Engineer: The starting design is a 92-residue minibinder against a putative antitoxin of the TIGR02293 family, from Chitinophagaceae.

Target: MRTGNVLAKYEPSFDNDITLLLSAKKGLKPEAVFDFITISQFSANLVEQLLNKTIKTFTKYKEQNTPLDATVSEKLLKLFALYDKGTLVFGNVDEFNKWMALPSFGLGNQVPLELLDTITGIELIAEELTRIAYGDIA

Starting binder: MSKEIRRAMEELVEEVREEAREKLKKLRESGEEDKDGAEGRIAAKLQSMYVREFREELERLGVDPEERAKLLFEQYERLYKVIMEVLEELKQ

In silico complex, binder last:
Amino acid sequence: MRTGNVLAKYEPSFDNDITLLLSAKKGLKPEAVFDFITISQFSANLVEQLLNKTIKTFTKYKEQNTPLDATVSEKLLKLFALYDKGTLVFGNVDEFNKWMALPSFGLGNQVPLELLDTITGIELIAEELTRIAYGDIA
Amino acid sequence: MSKEIRRAMEELVEEVREEAREKLKKLRESGEEDKDGAEGRIAAKLQSMYVREFREELERLGVDPEERAKLLFEQYERLYKVIMEVLEELKQ
Repeated sequence: MRTGNVLAKYEPSFDNDITLLLSAKKGLKPEAVFDFITISQFSANLVEQLLNKTIKTFTKYKEQNTPLDATVSEKLLKLFALYDKGTLVFGNVDEFNKWMALPSFGLGNQVPLELLDTITGIELIAEELTRIAYGDIA
Repeated sequence: MSKEIRRAMEELVEEVREEAREKLKKLRESGEEDKDGAEGRIAAKLQSMYVREFREELERLGVDPEERAKLLFEQYERLYKVIMEVLEELKQ
């Protein structure tokens, strides 16, 4: 399965916070943006919003073999980690994406998709996924 | 999917409705419903606990993984709605 191979490709880079930090400082290959679009099924517009750069810019980086900067790389790795966890909790990306679009009591009745614009928001979603998996709020 | 699983899903929703009524009414009678997000925390705990138990039951029954995913999200959504209904019922 192409989606499973895509996510596994990045798993060593988001395995833990130190590995994620070091990978982000080196810079991901620009292919990572398009790989994330594939696994998440996000629109190009949403990805541009989240990464604060256009798809055209990422295509140019890909043509030039220009590594992504650390800020974009870190957020993208956090998003990969989020989708790894969310698809595990909900069984697949289709059902996880439905949850991402629905208000959550554990997030103060906010919609997870609306929290993706900051690293803190992404981490709050990941914490809620942990609570859903274990059935605990504490 | 099995009619037995669907019946269990509906029975679980009603169990959550009654427990939500009990816990959220008790919280409002104490006057602490807004303290540190207590109302939201109780709602989140109820939903998460029952979703987790339902997931475990589907796994125990050997339900196909793709169907488990669909049933799990469906139940998560139903529990959100029933708890919201209780919260609306308790407004003054």

How does it sit?

Analyst: It binds through helices 2 and 3 in the model. Binder residues A43, A44, Q47, Y80, I83 and M84 surround F105, in a target loop. The binder's Y76 hydrogen-bonds to target W99 and S104, its F73 lies against target E95, K98, W99 and L102, and its A69 meets target G91 and E95. On helix 2, R52 and R55 reach the target's stretch from I132 to G135. Every structure and every shift in binding described here is computed, with none of it measured.

Engineer: With that as the reference, what does S48N do?

Analyst: Predicted binding is greatly improved. Serine, on helix 2, only grazes target R131 and I132. Asparagine rests against both and hydrogen-bonds to target E128, so its longer polar side chain seems to span a gap that serine leaves open. This mutant becomes the reference.

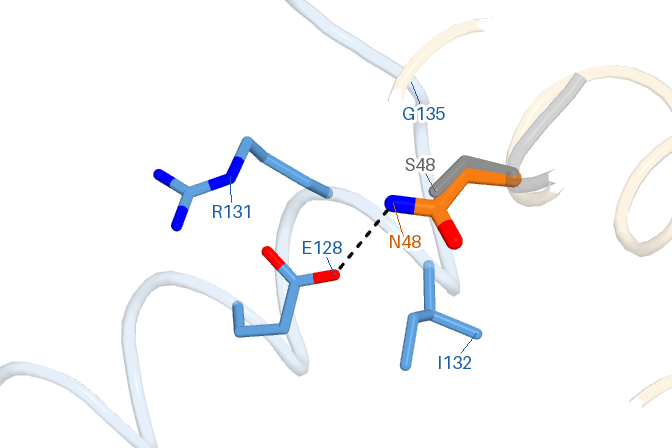
S48N beside target E128, R131 and I132, with the old side chain gray, the new one orange and target residues blue. Dashes in these pictures mark polar contacts in a single prediction; the description keeps to bonds found in a majority of the models.

Engineer: What about Q47M/R55Y/F73H?

Analyst: Predicted binding is sharply reduced, and the mutant has no reliable placement on the target. In the reference, R55 bonds to the backbone of target A133 and F73 covers a partly hydrophobic patch. The more polar histidine may suit that patch poorly, but the three changes cannot be separated.

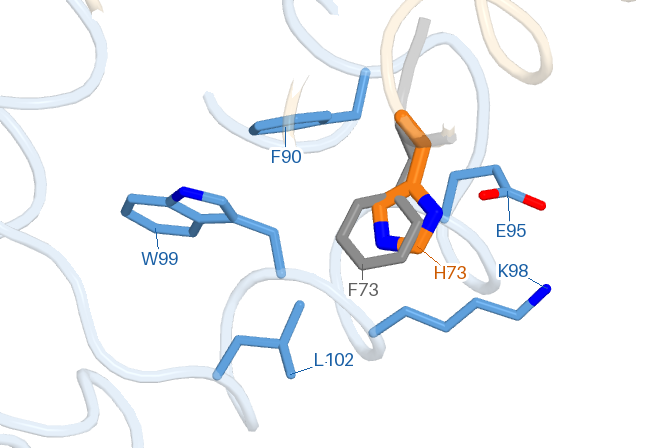
F73H with target F90, E95, K98, W99 and L102.

Engineer: And R55F/F73Q/Y76N?

Analyst: This also greatly reduces predicted binding, leaving the pose uncertain. It removes both binder rings that lie against target W99, along with the arginine that bonds to the target backbone. Any of these losses could contribute.

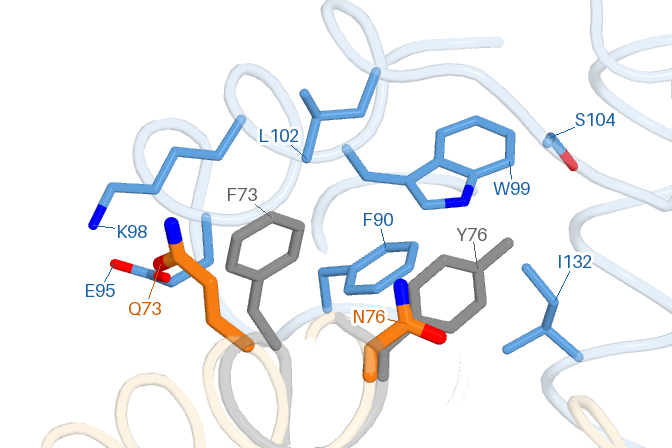
F73Q/Y76N overlaid on the reference pose, near target W99, L102, S104 and I132.

Engineer: How does A43F/F73Y fare?

Analyst: Predicted binding is much reduced, and no dependable pose emerges. The small A43 sits against target F105, where phenylalanine may not fit. Tyrosine also adds a hydroxyl at binder position 73, so the cause remains open.

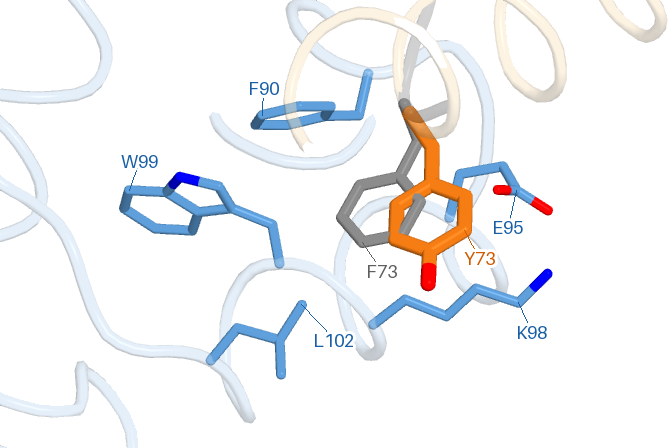
F73Y overlaid on the reference pose, near target E95, K98, W99 and L102.

Engineer: What happens with E66R/Y80R?

Analyst: Predicted binding is reduced. The binder's Y80 lies against target P103 and F105 and hydrogen-bonds to N109, whereas arginine keeps only the F105 contact. Binder position 66 loses just a faint touch on target N92. That makes the missing tyrosine the likelier cause, though it is not isolated.

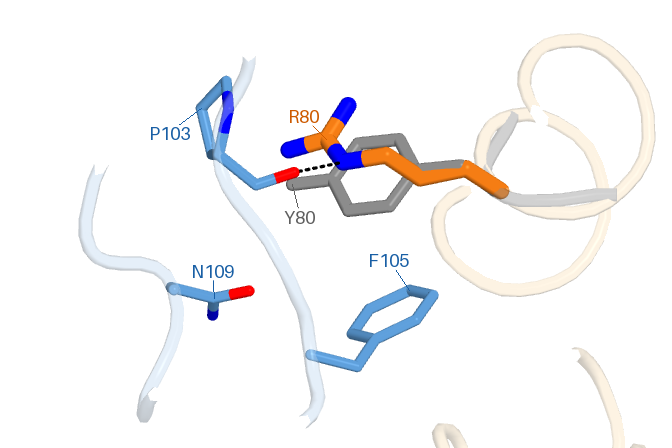
Y80R with target P103, F105 and N109.

Engineer: What does F73V do alone?

Analyst: Predicted binding is essentially unchanged. Valine gives up target W99 and L102, keeps E95 and K98, and picks up F90. The binder's R52 also gains a bond to the backbone of target R131. Gains and losses appear to balance, and the reference keeps F73.

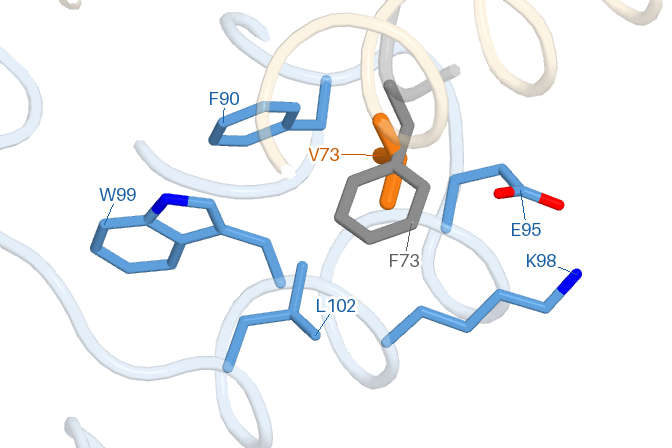
F73V among target F90, E95, K98, W99 and L102.

Engineer: And M84Q?

Analyst: It leaves predicted binding about the same. Glutamine leans on target F105 as methionine does, suggesting that this helix 3 position accepts a polar side chain of similar length. The change is not kept.

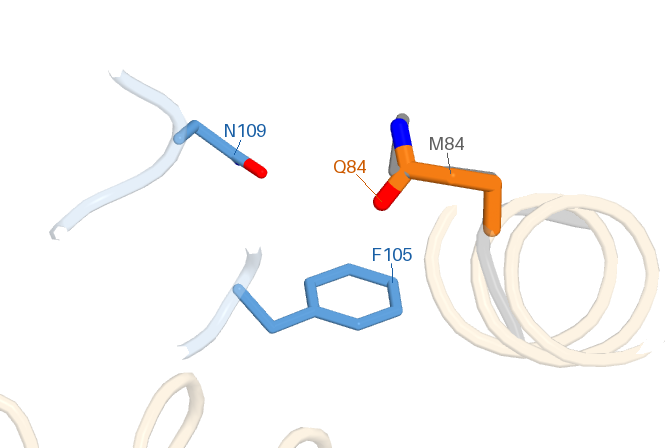
M84Q beside target F105 and N109.

Engineer: How about F73I?

Analyst: Again predicted binding is unchanged. Isoleucine trades target L102 for F90 while holding E95, K98 and W99. A branched hydrophobic side chain can apparently stand in for the ring, but the reference stays as it is.

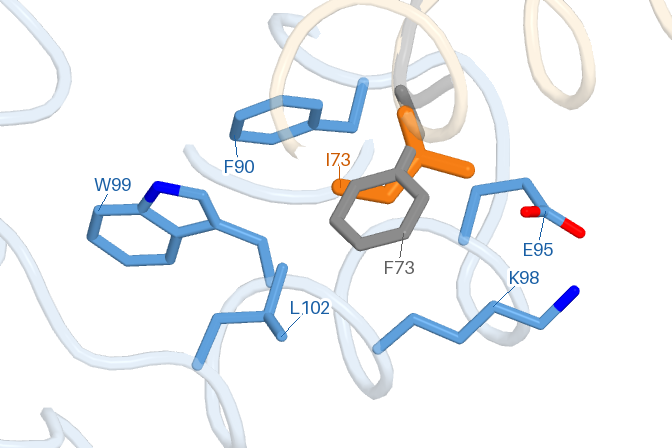
F73I among target F90, E95, K98, W99 and L102.

Engineer: What comes of N48S/F73K?

Analyst: A large reduction in predicted binding, with no trustworthy pose. Restoring serine removes the asparagine that bonds to target E128, undoing a large gain. Lysine at 73 would also bring positive charge near target K98, but whether that adds a cost is unclear.

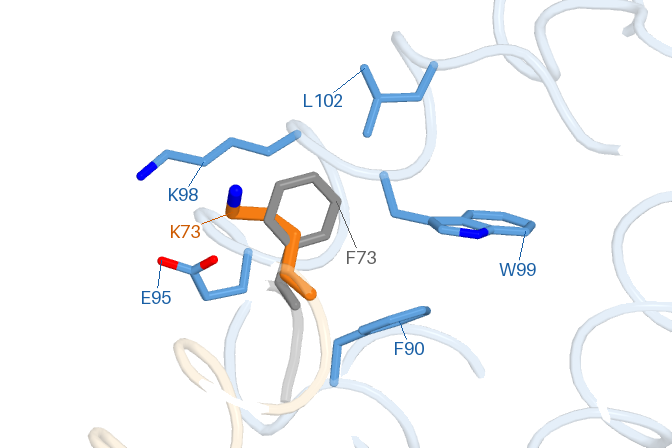
F73K with target F90, E95, K98, W99 and L102.

Engineer: What about E66Y?

Analyst: Predicted binding holds steady. Glutamate and tyrosine both merely brush target N92, so this helix 3 position seems too peripheral for the swap to matter. E66 stays.

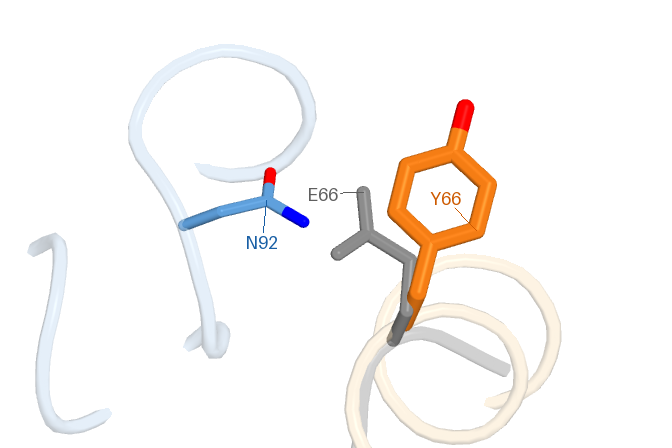
E66Y beside target N92.

Engineer: And A69N?

Analyst: Predicted binding is strongly reduced. Alanine fits against target G91 and E95, while asparagine only skims F90 and G91. Over on helix 2, N48 and R55 lose their hydrogen bonds to the target. The likely reading is that a larger, polar residue in this tight spot shifts the whole binder.

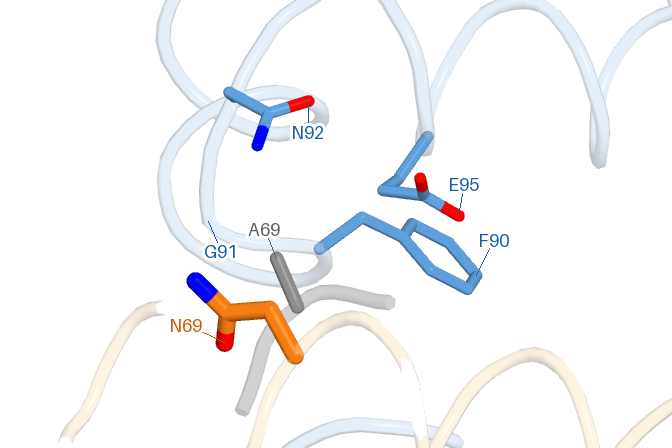
A69N with target F90, G91, N92 and E95.

Engineer: What does Y76I do?

Analyst: It reduces predicted binding. Tyrosine hydrogen-bonds to target W99 and lies against W99 and I132, whereas isoleucine contacts F90 instead. Hydrophobicity alone seems insufficient here, probably because the ring's reach or its hydroxyl is needed.

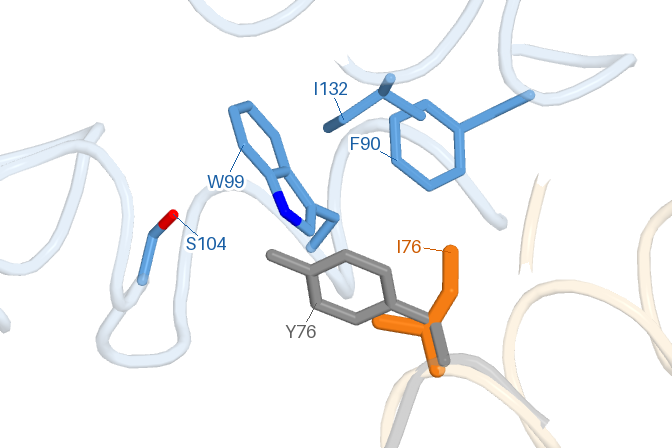
Y76I with target F90, W99, S104 and I132.

Engineer: How does N48L/E77Q/I83M compare?

Analyst: Predicted binding is greatly reduced, and the placement is too uncertain to read. Leucine resembles asparagine in size but cannot make its side-chain bond to target E128. That is a plausible cause, although the binder's E77 and I83 also touch the target, at L102 and F105 respectively.

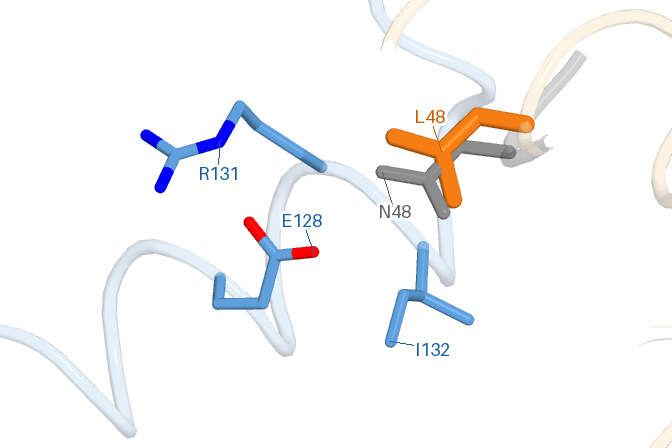
N48L beside target E128, R131 and I132.

Engineer: And L72K/I83V?

Analyst: Predicted binding is heavily reduced. Lysine gains a bond to the backbone of target V89, and valine still meets target F105. However, helix 2 loses its bonds to target E128 and A133 and its contact with Y134. One new bond apparently cannot offset that, and either change could be responsible.

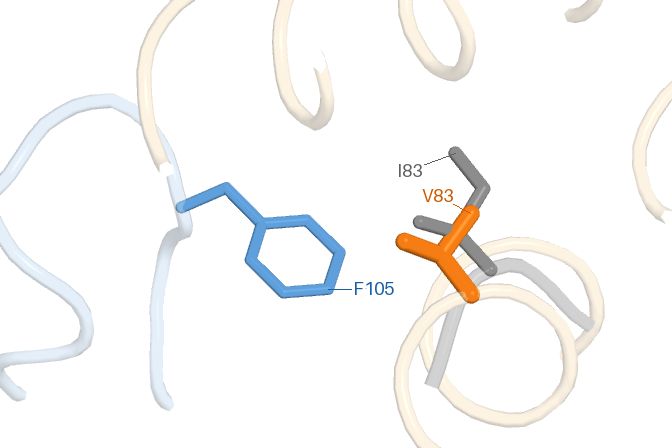
I83V beside target F105.

Engineer: What happens with R55K/F73V?

Analyst: Predicted binding is improved. Where arginine bonds to the backbone of target A133, lysine bonds to that of V89. Valine again meets target F90, E95 and K98, while the binder's R52 gains bonds to the backbone of target R131 and I132. Backbone carbonyls are good partners for such positively charged donors. Since F73V alone is neutral, the gain seems to need K55, by itself or together with valine. Both changes enter the reference.

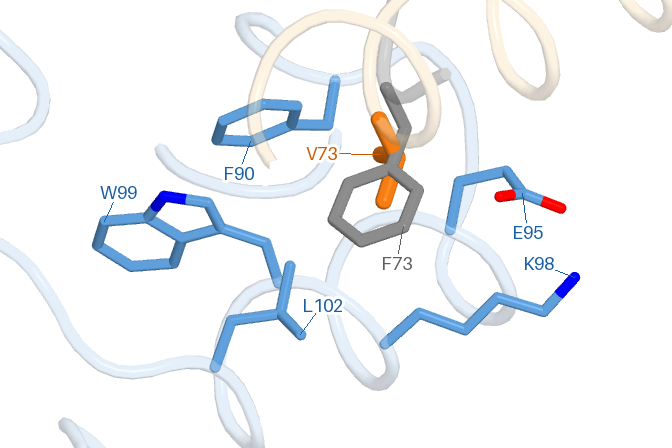
F73V with target F90, E95, K98, W99 and L102.

Engineer: What about A43R?

Analyst: Predicted binding is sharply reduced. Arginine still touches target F105, but the binder's N48 and R52 lose interactions with target I132, and its K55 loses the bond to target V89. A bulky, charged residue in place of alanine probably pushes helix 2 out of position.

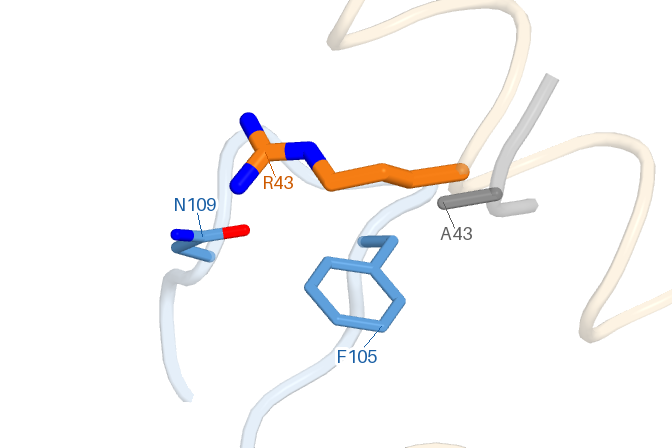
A43R beside target F105 and N109.

Engineer: And K3P/G40N/E56R?

Analyst: This mutant improves predicted binding and becomes the reference. Binder positions 3 and 56 have no lasting target contact before or after. At position 40, on helix 2, glycine grazes target F105, and asparagine lightly reaches G108 and N109 too. The binder's R52 also settles against target I132. These small differences do not clearly explain the gain, and no single change can take the credit.

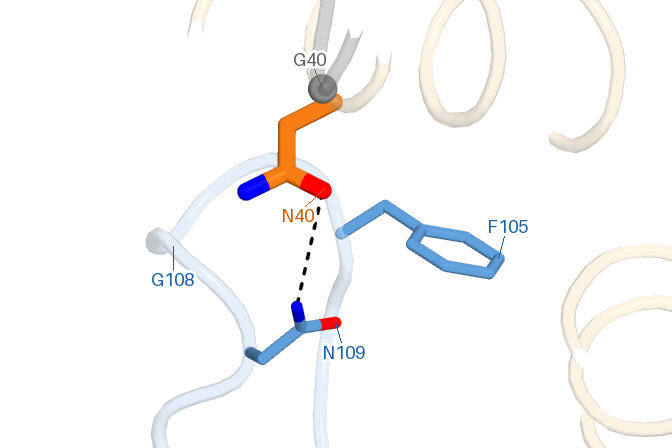
G40N near target F105, G108 and N109.

Engineer: What does E66D do?

Analyst: Predicted binding is about unchanged. The shorter acid keeps the same charge and the same glancing contact with target N92, so the reference stands.

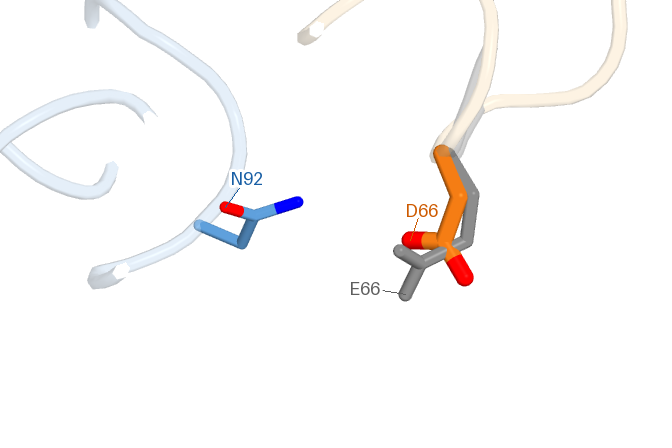
E66D beside target N92.

Engineer: Which design comes out best overall?

Analyst: The one carrying K3P/G40N/S48N/R55K/E56R/F73V. Its predicted binding is greatly improved over the start, and its interface is modelled with confidence.

Final binder: MSPEIRRAMEELVEEVREEAREKLKKLRESGEEDKDGAENRIAAKLQNMYVREFKRELERLGVDPEERAKLLVEQYERLYKVIMEVLEELKQ

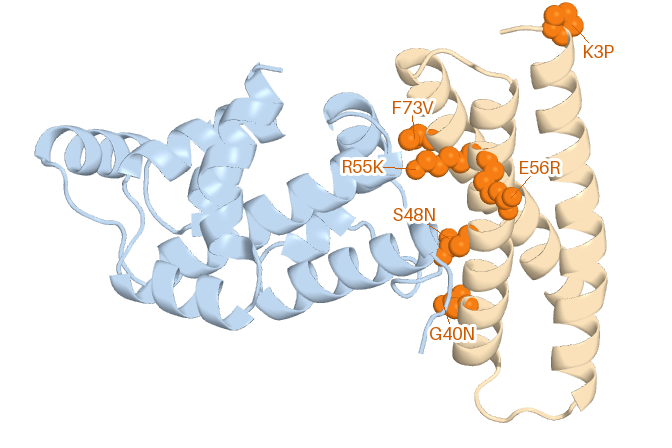
The whole final complex, with the target pale blue, the binder pale orange and side chains that differ from the start as orange spheres.

Engineer: So what does this target want from a binder?

Analyst: The predictions favor a mostly hydrophobic cradle for target F105, formed by binder A43, A44, Y80, I83, M84 and L87. Position 43 does best small, while 84 tolerates glutamine. Tyrosines suit binder positions 76 and 80, where they combine packing with hydrogen bonds, the first to target W99 and S104 and the second to target N109.

Along helix 2, they favor hydrogen bonding. Asparagine at 48, reaching target E128, is the clearest single gain, and the binder's R52 and K55 engage the target backbone. On helix 3, position 73 accepts phenylalanine, isoleucine or valine, with valine accompanying K55 in the best design. Position 69 favors alanine, and 66 tolerates tyrosine or aspartate.

They argue against arginine at 43, asparagine at 69 and isoleucine at 76. Losing Y80 or placing a polar residue at 73 also looks risky, though those changes appear only in combinations. A change is best judged across the whole interface, because a side chain can keep or gain a contact while hydrogen bonds elsewhere are lost.